The target is an alkylation response protein AidB-like acyl-CoA dehydrogenase from Actinomycetes.

Target sequence: MPQERLGAAVYGIAHARQILDETLEYTKERTAFGQPIGAFQHNKFLLAELVTKAEVTQAFVDEAVLAHTTGELSAVDAAKAKYWASDVQNEILDHCVQLYGGYGYMNEYRVARAWKDARVNRIWAGSNEIMKELIGRDLGL

Starting binder: HHYTKEDYEEDIESIVEEIQERRLDYVKARNAGASKEKLKELIKKIRKFIRDARKRALEALDKMYKEYYQ

The two are predicted to dock like this:
Amino acid sequence: MPQERLGAAVYGIAHARQILDETLEYTKERTAFGQPIGAFQHNKFLLAELVTKAEVTQAFVDEAVLAHTTGELSAVDAAKAKYWASDVQNEILDHCVQLYGGYGYMNEYRVARAWKDARVNRIWAGSNEIMKELIGRDLGL
Amino acid sequence: HHYTKEDYEEDIESIVEEIQERRLDYVKARNAGASKEKLKELIKKIRKFIRDARKRALEALDKMYKEYYQ
Repeated sequence: MPQERLGAAVYGIAHARQILDETLEYTKERTAFGQPIGAFQHNKFLLAELVTKAEVTQAFVDEAVLAHTTGELSAVDAAKAKYWASDVQNEILDHCVQLYGGYGYMNEYRVARAWKDARVNRIWAGSNEIMKELIGRDLGL
Repeated sequence: HHYTKEDYEEDIESIVEEIQERRLDYVKARNAGASKEKLKELIKKIRKFIRDARKRALEALDKMYKEYYQ
């Protein structure tokens, strides 16, 4: 169980980072109203937030992997890594789909299929609701 | 040849299996009474493995995005 949860976390953050990197490059190349779509303040601030969330999540997952390999990762810590990474993955892909919407049919279709696979990660290897239940019980609730 | 969903699943599974191997290596050394210095050396190797695994996962997802998700 912890190994499967950790695998889902590793996959989830890698998937989010790959799609975010592709989307970031797209926002630098695609223009609207005379400038790259990434240069509009709303999109710039959004992308800054998403990159930061991805970096924080990667650091958290890396420490979970290290703790697992040294025999120090609890079942609850694995649940935290899995639920958080898969939720961040889904949040990032939701925004990436929105940024592609209407600007390029081929890229929109590819990112939409990636988004669909990301949805499954919230359910697979123990649903995020089950992960939160495990965390809540550990808190005494 | 074209990169399939099965190729992606195998790449990710390989990373997970290597995590298990690194765990076995560390636990074996600890149980055998390895020095604190030896265990620190193993942790450095594990951290390098984690960095390499991140790159491999990103490369697999890049291939999946470009070839399977098309």

Every structure and every change in binding described here is a computed prediction, not a measurement.

The first variant changes the binder from I to K at position 46, A to S at 57 and Q to E at 70. I46 rests against the target's L66 and T69, A57 grazes its A14, and Q70 makes a backbone hydrogen bond to its R113. The variant underperforms badly in silico, with no reliable placement on the target. Putting a charged lysine against a leucine is a plausible cause, though any of the mutations could contribute.

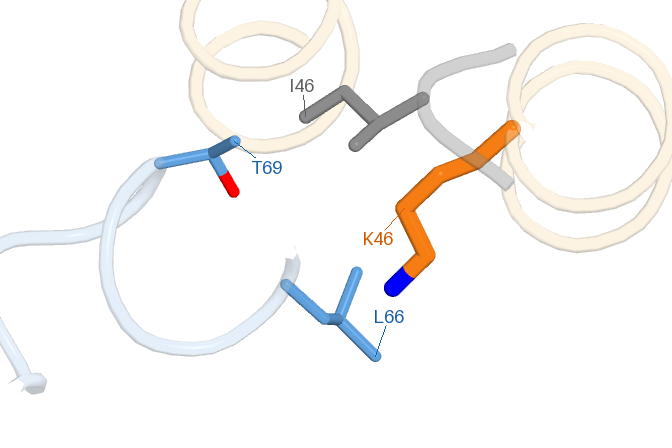
I to K at position 46 beside L66 and T69, with the old side chain gray, the new one orange and target residues blue. Each close-up shows one of several predicted models, with close polar atoms joined by dashes; some don't hold up in repeat predictions, and the text doesn't count them.

Next come E to N at position 17, which has no stable target contact, and Q to E at 20, which brushes the target's Q3. The modelled interface improves, and this becomes the current lead. E20 lies against Q3 and hydrogen-bonds to the target's H68, while N17 only skims Q3. A carboxylate is a good partner for histidine, so the new bond may explain the gain, but neither mutation is tested alone.

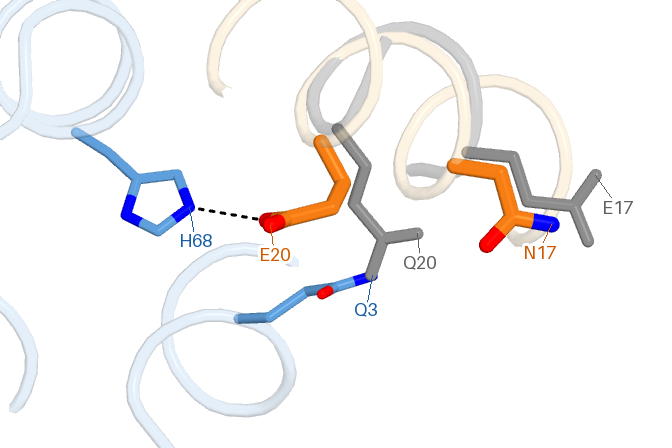
Q to E at position 20 and E to N at 17, with the target's Q3 and H68.

On this new background, L becomes A at position 58 and L becomes H at 61. L58 covers the target's A14 and R17, and L61 its Y11, A14, H15 and Q18. The pair is predicted to diminish binding. A58 only just reaches Q18, and H61 keeps H15 and Q18 but lets go of Y11 and A14. A smaller residue and a more polar one probably cover this patch less well than leucines do.

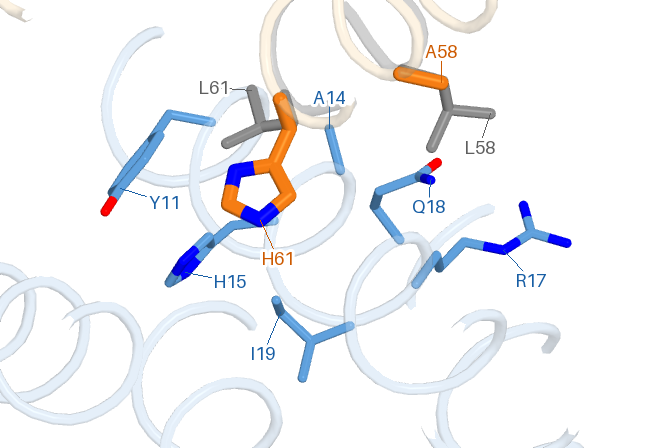
L to H at position 61 and L to A at 58, with the target's Y11, A14, H15, R17, Q18 and I19.

Another variant combines N to V at position 17, R to K at 30 and D to Q at 62. N17 skims the target's Q3, R30 hydrogen-bonds to the backbone of its T70, and the binder's D62 bonds to Q18 while sitting near the target's like-charged E22. Predicted binding is essentially unchanged, so the current lead stays. V17 and K30 make no lasting contact, and Q62 still leans on Q18. Relief from charge repulsion may offset the lost hydrogen bonds, or these contacts may matter little.

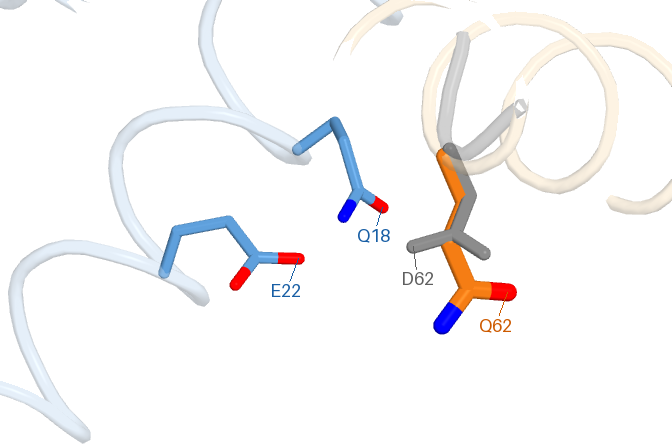
D to Q at position 62, with the target's Q18 and E22.

Now the mutations are R to Q at position 23, I to F at 46 and D to I at 62. R23 lies along the target's H68 and T69, bonding to the H68 backbone, while I46 meets its L66 and T69 and the binder's D62 meets its Q18. The calculation strongly disfavors this set. The binder docks differently, with Q23 at the target's R113 and D117, F46 grazing D117 and I62 on T69. The bulkier ring at 46 may not fit the original site, though the rearrangement obscures individual effects.

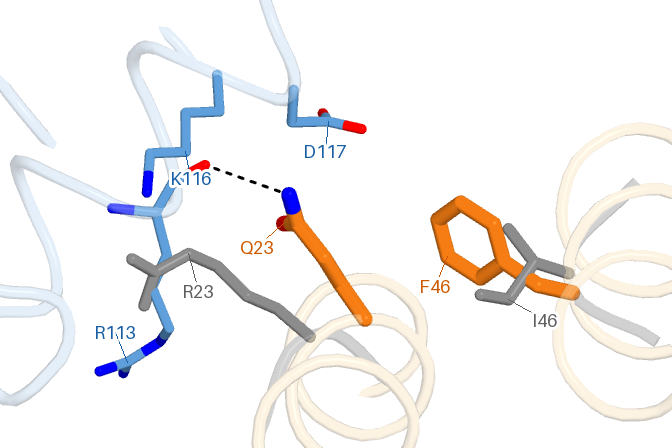
R to Q at position 23 and I to F at 46, with the old binder laid onto the new pose near the target's R113, K116 and D117.

The next set is Y to F at position 8, E to Q at 20 and A to E at 57. Y8 contacts the target's Y11, E20 holds its Q3 and H68, and A57 lightly touches its A14. The result is computed to be highly unfavorable, and no dependable pose emerges. The starting design docks with Q20, so suspicion falls more on the other mutations, particularly a large, charged glutamate in alanine's small space.

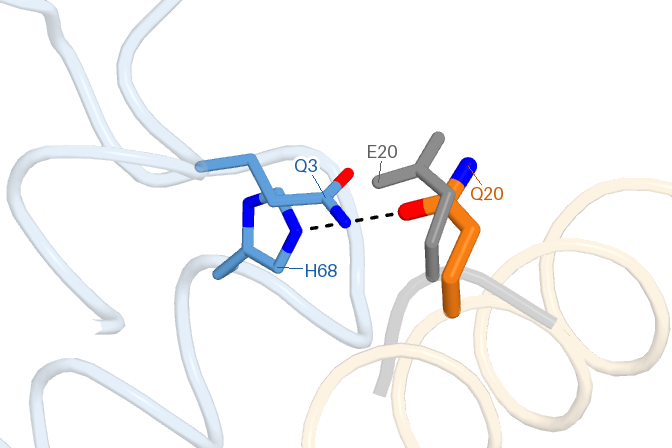
E to Q at position 20, with the target's Q3 and H68.

Y to F at position 8 is then tried with I to H at 12 and N to A at 31. Y8 sits against the target's Y11, I12 hardly reaches it, and N31 has no regular partner on the target. This variant outperforms the current lead by a wide margin in silico and replaces it. F8, H12 and the binder's I15 all pack against Y11, and the binder's D11 adds a backbone hydrogen bond to it. A31 stays clear, and a few contacts elsewhere lapse, including the bond from position 62 to the target's Q18. Enclosing the tyrosine ring more fully probably drives the gain, although the credit belongs to the group.

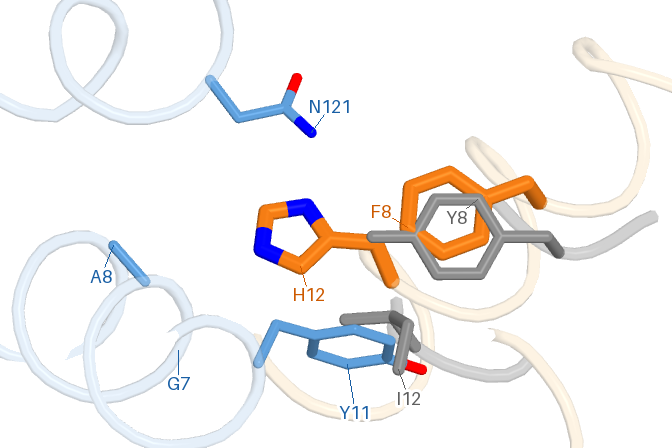
I to H at position 12 and Y to F at 8, with the target's G7, A8, Y11 and N121.

From there, H returns to I at position 12 and I becomes L at 19. H12 touches the target's Y11, and I19 its Q3 and L6. The modelled interface deteriorates sharply, leaving no trustworthy pose. Earlier designs dock with I12, which hints that leucine's different branching is a poor fit at 19, though losing the histidine may also count.

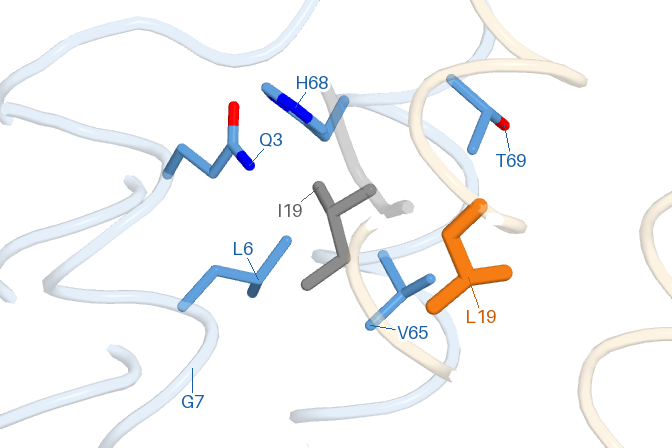
I to L at position 19, with the target's Q3, L6, G7, V65, H68 and T69.

The following variant takes D to E at position 62, close to the target's E22, and M to L at 64, which has no consistent target contact. It underperforms in silico. E62 grazes the target's Q18 and L64 its D117. The binder's Y65 gains a hydrogen bond to the target's H15, while L58 loses touch with R17. These mixed changes do not clearly explain the decline.

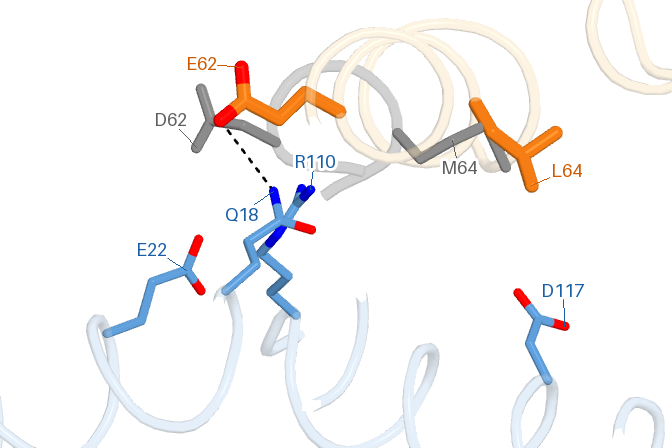
D to E at position 62 and M to L at 64, with the target's Q18, E22, R110 and D117.

M to L at position 64 returns alongside R to E at 54 and Y to E at 65. R54 contacts the target's Q58 and forms a salt bridge with its D62, while Y65 spreads across its Q18, I19, E22, R110 and V111. The combination is predicted to diminish binding greatly. The pose shifts, pulling F8 and H12 off the target's Y11, and L64 touches nothing steadily. E54 bonds to Q58 but faces the like charge of D62, and E65 pairs with the target's R113 but sits near its acidic D117. Repulsion and the missing aromatic ring likely outweigh the new bonds.

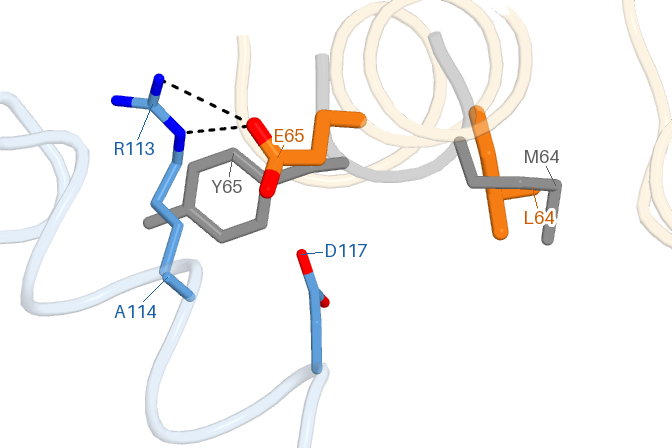
Y to E at position 65 and M to L at 64, with the old binder laid onto the new pose by the target's R113, A114 and D117.

Next, R to E at position 54 is paired with D to E at 62. R54 bridges to the target's D62, whereas the binder's own D62 lies near the target's E22. This is heavily disfavored by the calculation, which finds no convincing pose. An earlier variant with E62 still docks, so the charge reversal at 54 is the likelier cause.

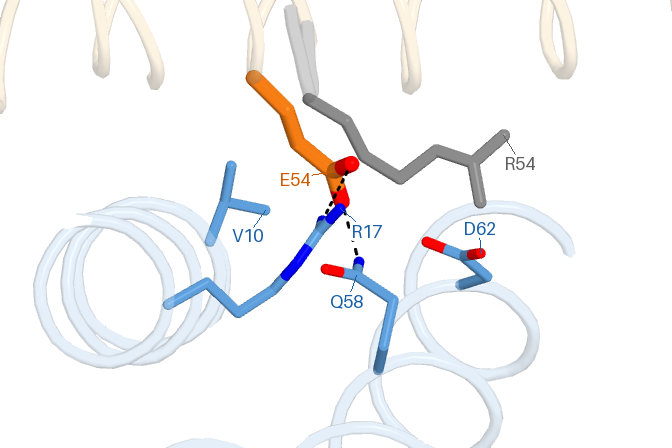
R to E at position 54, with the target's V10, R17, Q58 and D62.

L to A at position 58 and L to H at 61 now appear on the current lead, where the leucines together cover the target's Y11, A14, H15, R17 and Q18. The pair is computed to be unfavorable here too. A58 keeps only Q18, and H61 leaves the patch to hydrogen-bond with the target's D117. A similar loss on both backgrounds suggests that nonpolar coverage matters more here than an added polar bond.

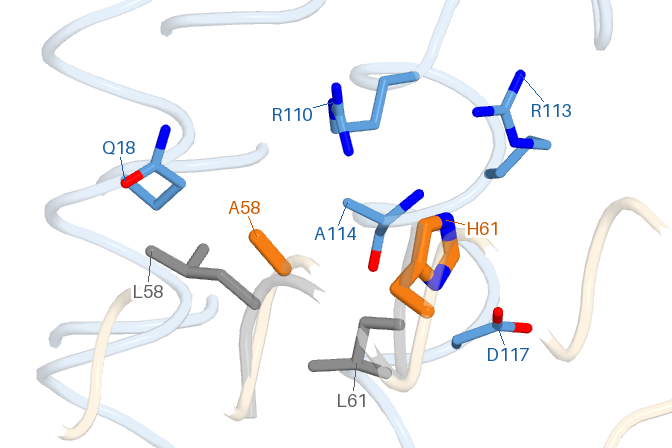
L to H at position 61 and L to A at 58, with the old binder laid onto the new pose near the target's Q18, R110, R113, A114 and D117.

Another variant changes I to F at position 15, which sits on the target's Y11, and Q to E at 70, which brushes its R110 and R113. It falls far behind in silico. F15 reaches the target's G7 and V10 as well as Y11, but the binder's D11 loses its bond to Y11 and I19 comes off L6. E70 finds no stable partner. The larger ring may wedge its neighbors away, though the glutamate cannot be ruled out.

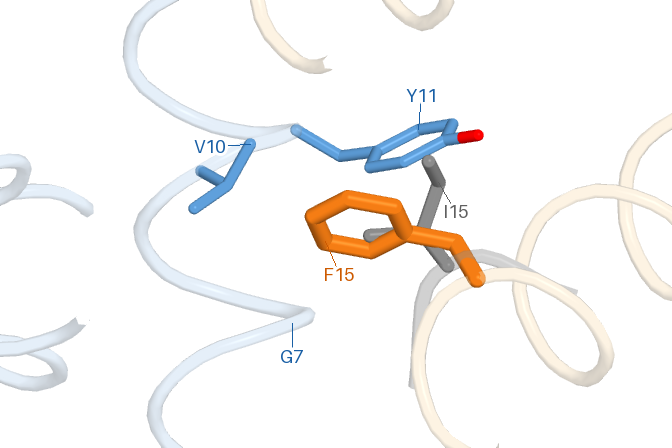
I to F at position 15, with the target's G7, V10 and Y11.

Then come R to E at position 54, D to E at 62 and Y to E at 65. The original residues respectively bridge to the target's D62, neighbor its E22 and cover the patch around its I19. The modelled interface deteriorates severely, with no credible docking. The added negative charge probably clashes with the target's D62 and E22, and glutamate cannot supply tyrosine's broad packing surface.

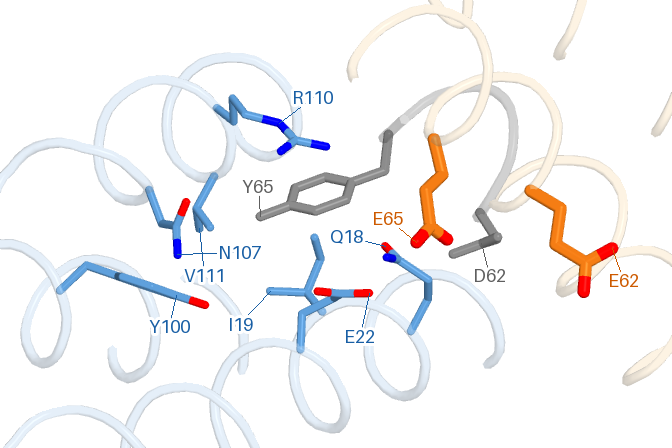
Y to E at position 65 and D to E at 62, with the variant laid onto the earlier pose by the target's Q18, I19, E22, Y100, N107, R110 and V111.

E to R at position 10 is combined with L to H at 61 and Y to E at 65. E10 has no steady target contact, while L61 and Y65 cover the target from Y11 to E22, with Y65 also reaching R110 and V111. The calculation disfavors this variant by a large margin. The binder slides, placing H61 on the target's R110, R113 and A114 and E65 in a salt bridge with R113. R10 remains unengaged, and F8 leaves the target's Y11. Making both packing residues more polar probably loosens their hold on the original site.

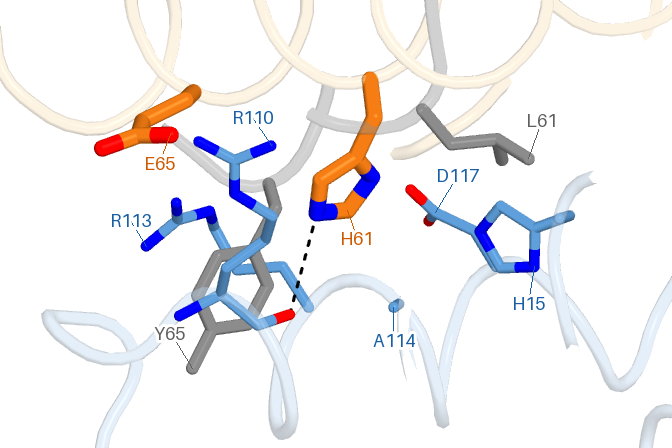
L to H at position 61 and Y to E at 65, with the old binder laid onto the new pose near the target's H15, R110, R113, A114 and D117.

A further set is E to N at position 20, R to Q at 23 and A to E at 60. E20 and R23 both hydrogen-bond to the target's H68, and A60 skims its Y11. Predicted binding drops steeply. In a shifted pose, Q23 still bonds to H68, but N20 only grazes Q3 and E60 has no lasting contact. Asparagine may be too short to reach H68, and glutamate may be unwelcome beside Y11.

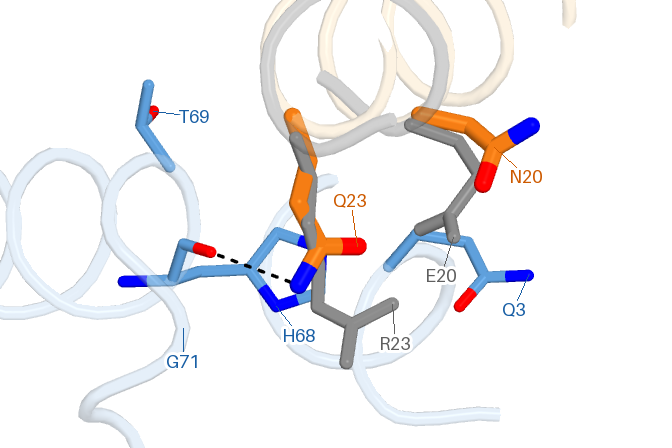
R to Q at position 23 and E to N at 20, with the target's Q3, H68, T69 and G71.

A to E at position 60 also appears with V to M at 16 and R to V at 47. A60 lightly touches the target's Y11, V16 lies against its Q3 and E4, and R47 brushes its L66. The outcome is computed to be very unfavorable. M16 contacts Q3, L6 and G7, V47 packs on L66, and E60 again has no partner. The pose moves, and the binder's F8 and D11 lose Y11. Both variants with E60 shift and disturb Y11, which implicates that mutation without isolating it.

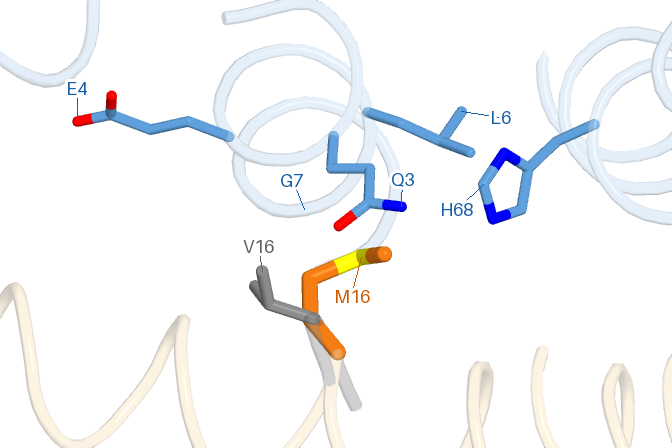
V to M at position 16, with the target's Q3, E4, L6, G7 and H68.

The best design overall carries E to N at position 17 and Q to E at 20, together with Y to F at 8, I to H at 12 and N to A at 31. It is predicted to bind far better than the start, with a confidently modelled interface.

Final binder: HHYTKEDFEEDHESIVNEIEERRLDYVKARAAGASKEKLKELIKKIRKFIRDARKRALEALDKMYKEYYQ

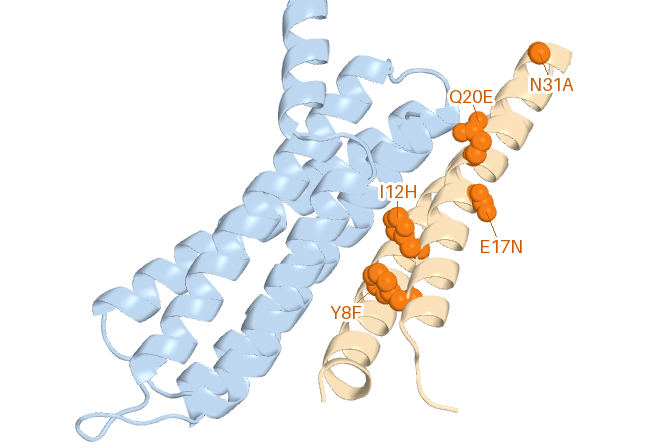
The whole final complex, with the target pale blue, the binder pale orange and side chains that differ from the start shown as orange spheres.

For this target, the predictions favor a close wrap around its Y11, with rings at binder positions 8 and 12, isoleucine at 15 and small residues at 57 and 60. They favor aliphatic side chains at 16, 19 and 46, leucines at 58 and 61 over the target's A14 and Q18, and a broad aromatic at 65 across its I19 and R110. The preferred polar partners are E20 and R23 for the target's H68, and a positive R54 for its D62. The binder's I50 and Y69 also pack in the interface, but remain untested.

Because the mutations come in groups, the warnings are inferences too. The calculations argue against acids at 54, 57, 60 and 65, extra bulk at 15 and 46, charge at 46, and smaller or more polar replacements for the paired leucines. New hydrogen bonds and salt bridges do not make up for lost packing around the target's Y11 in these models.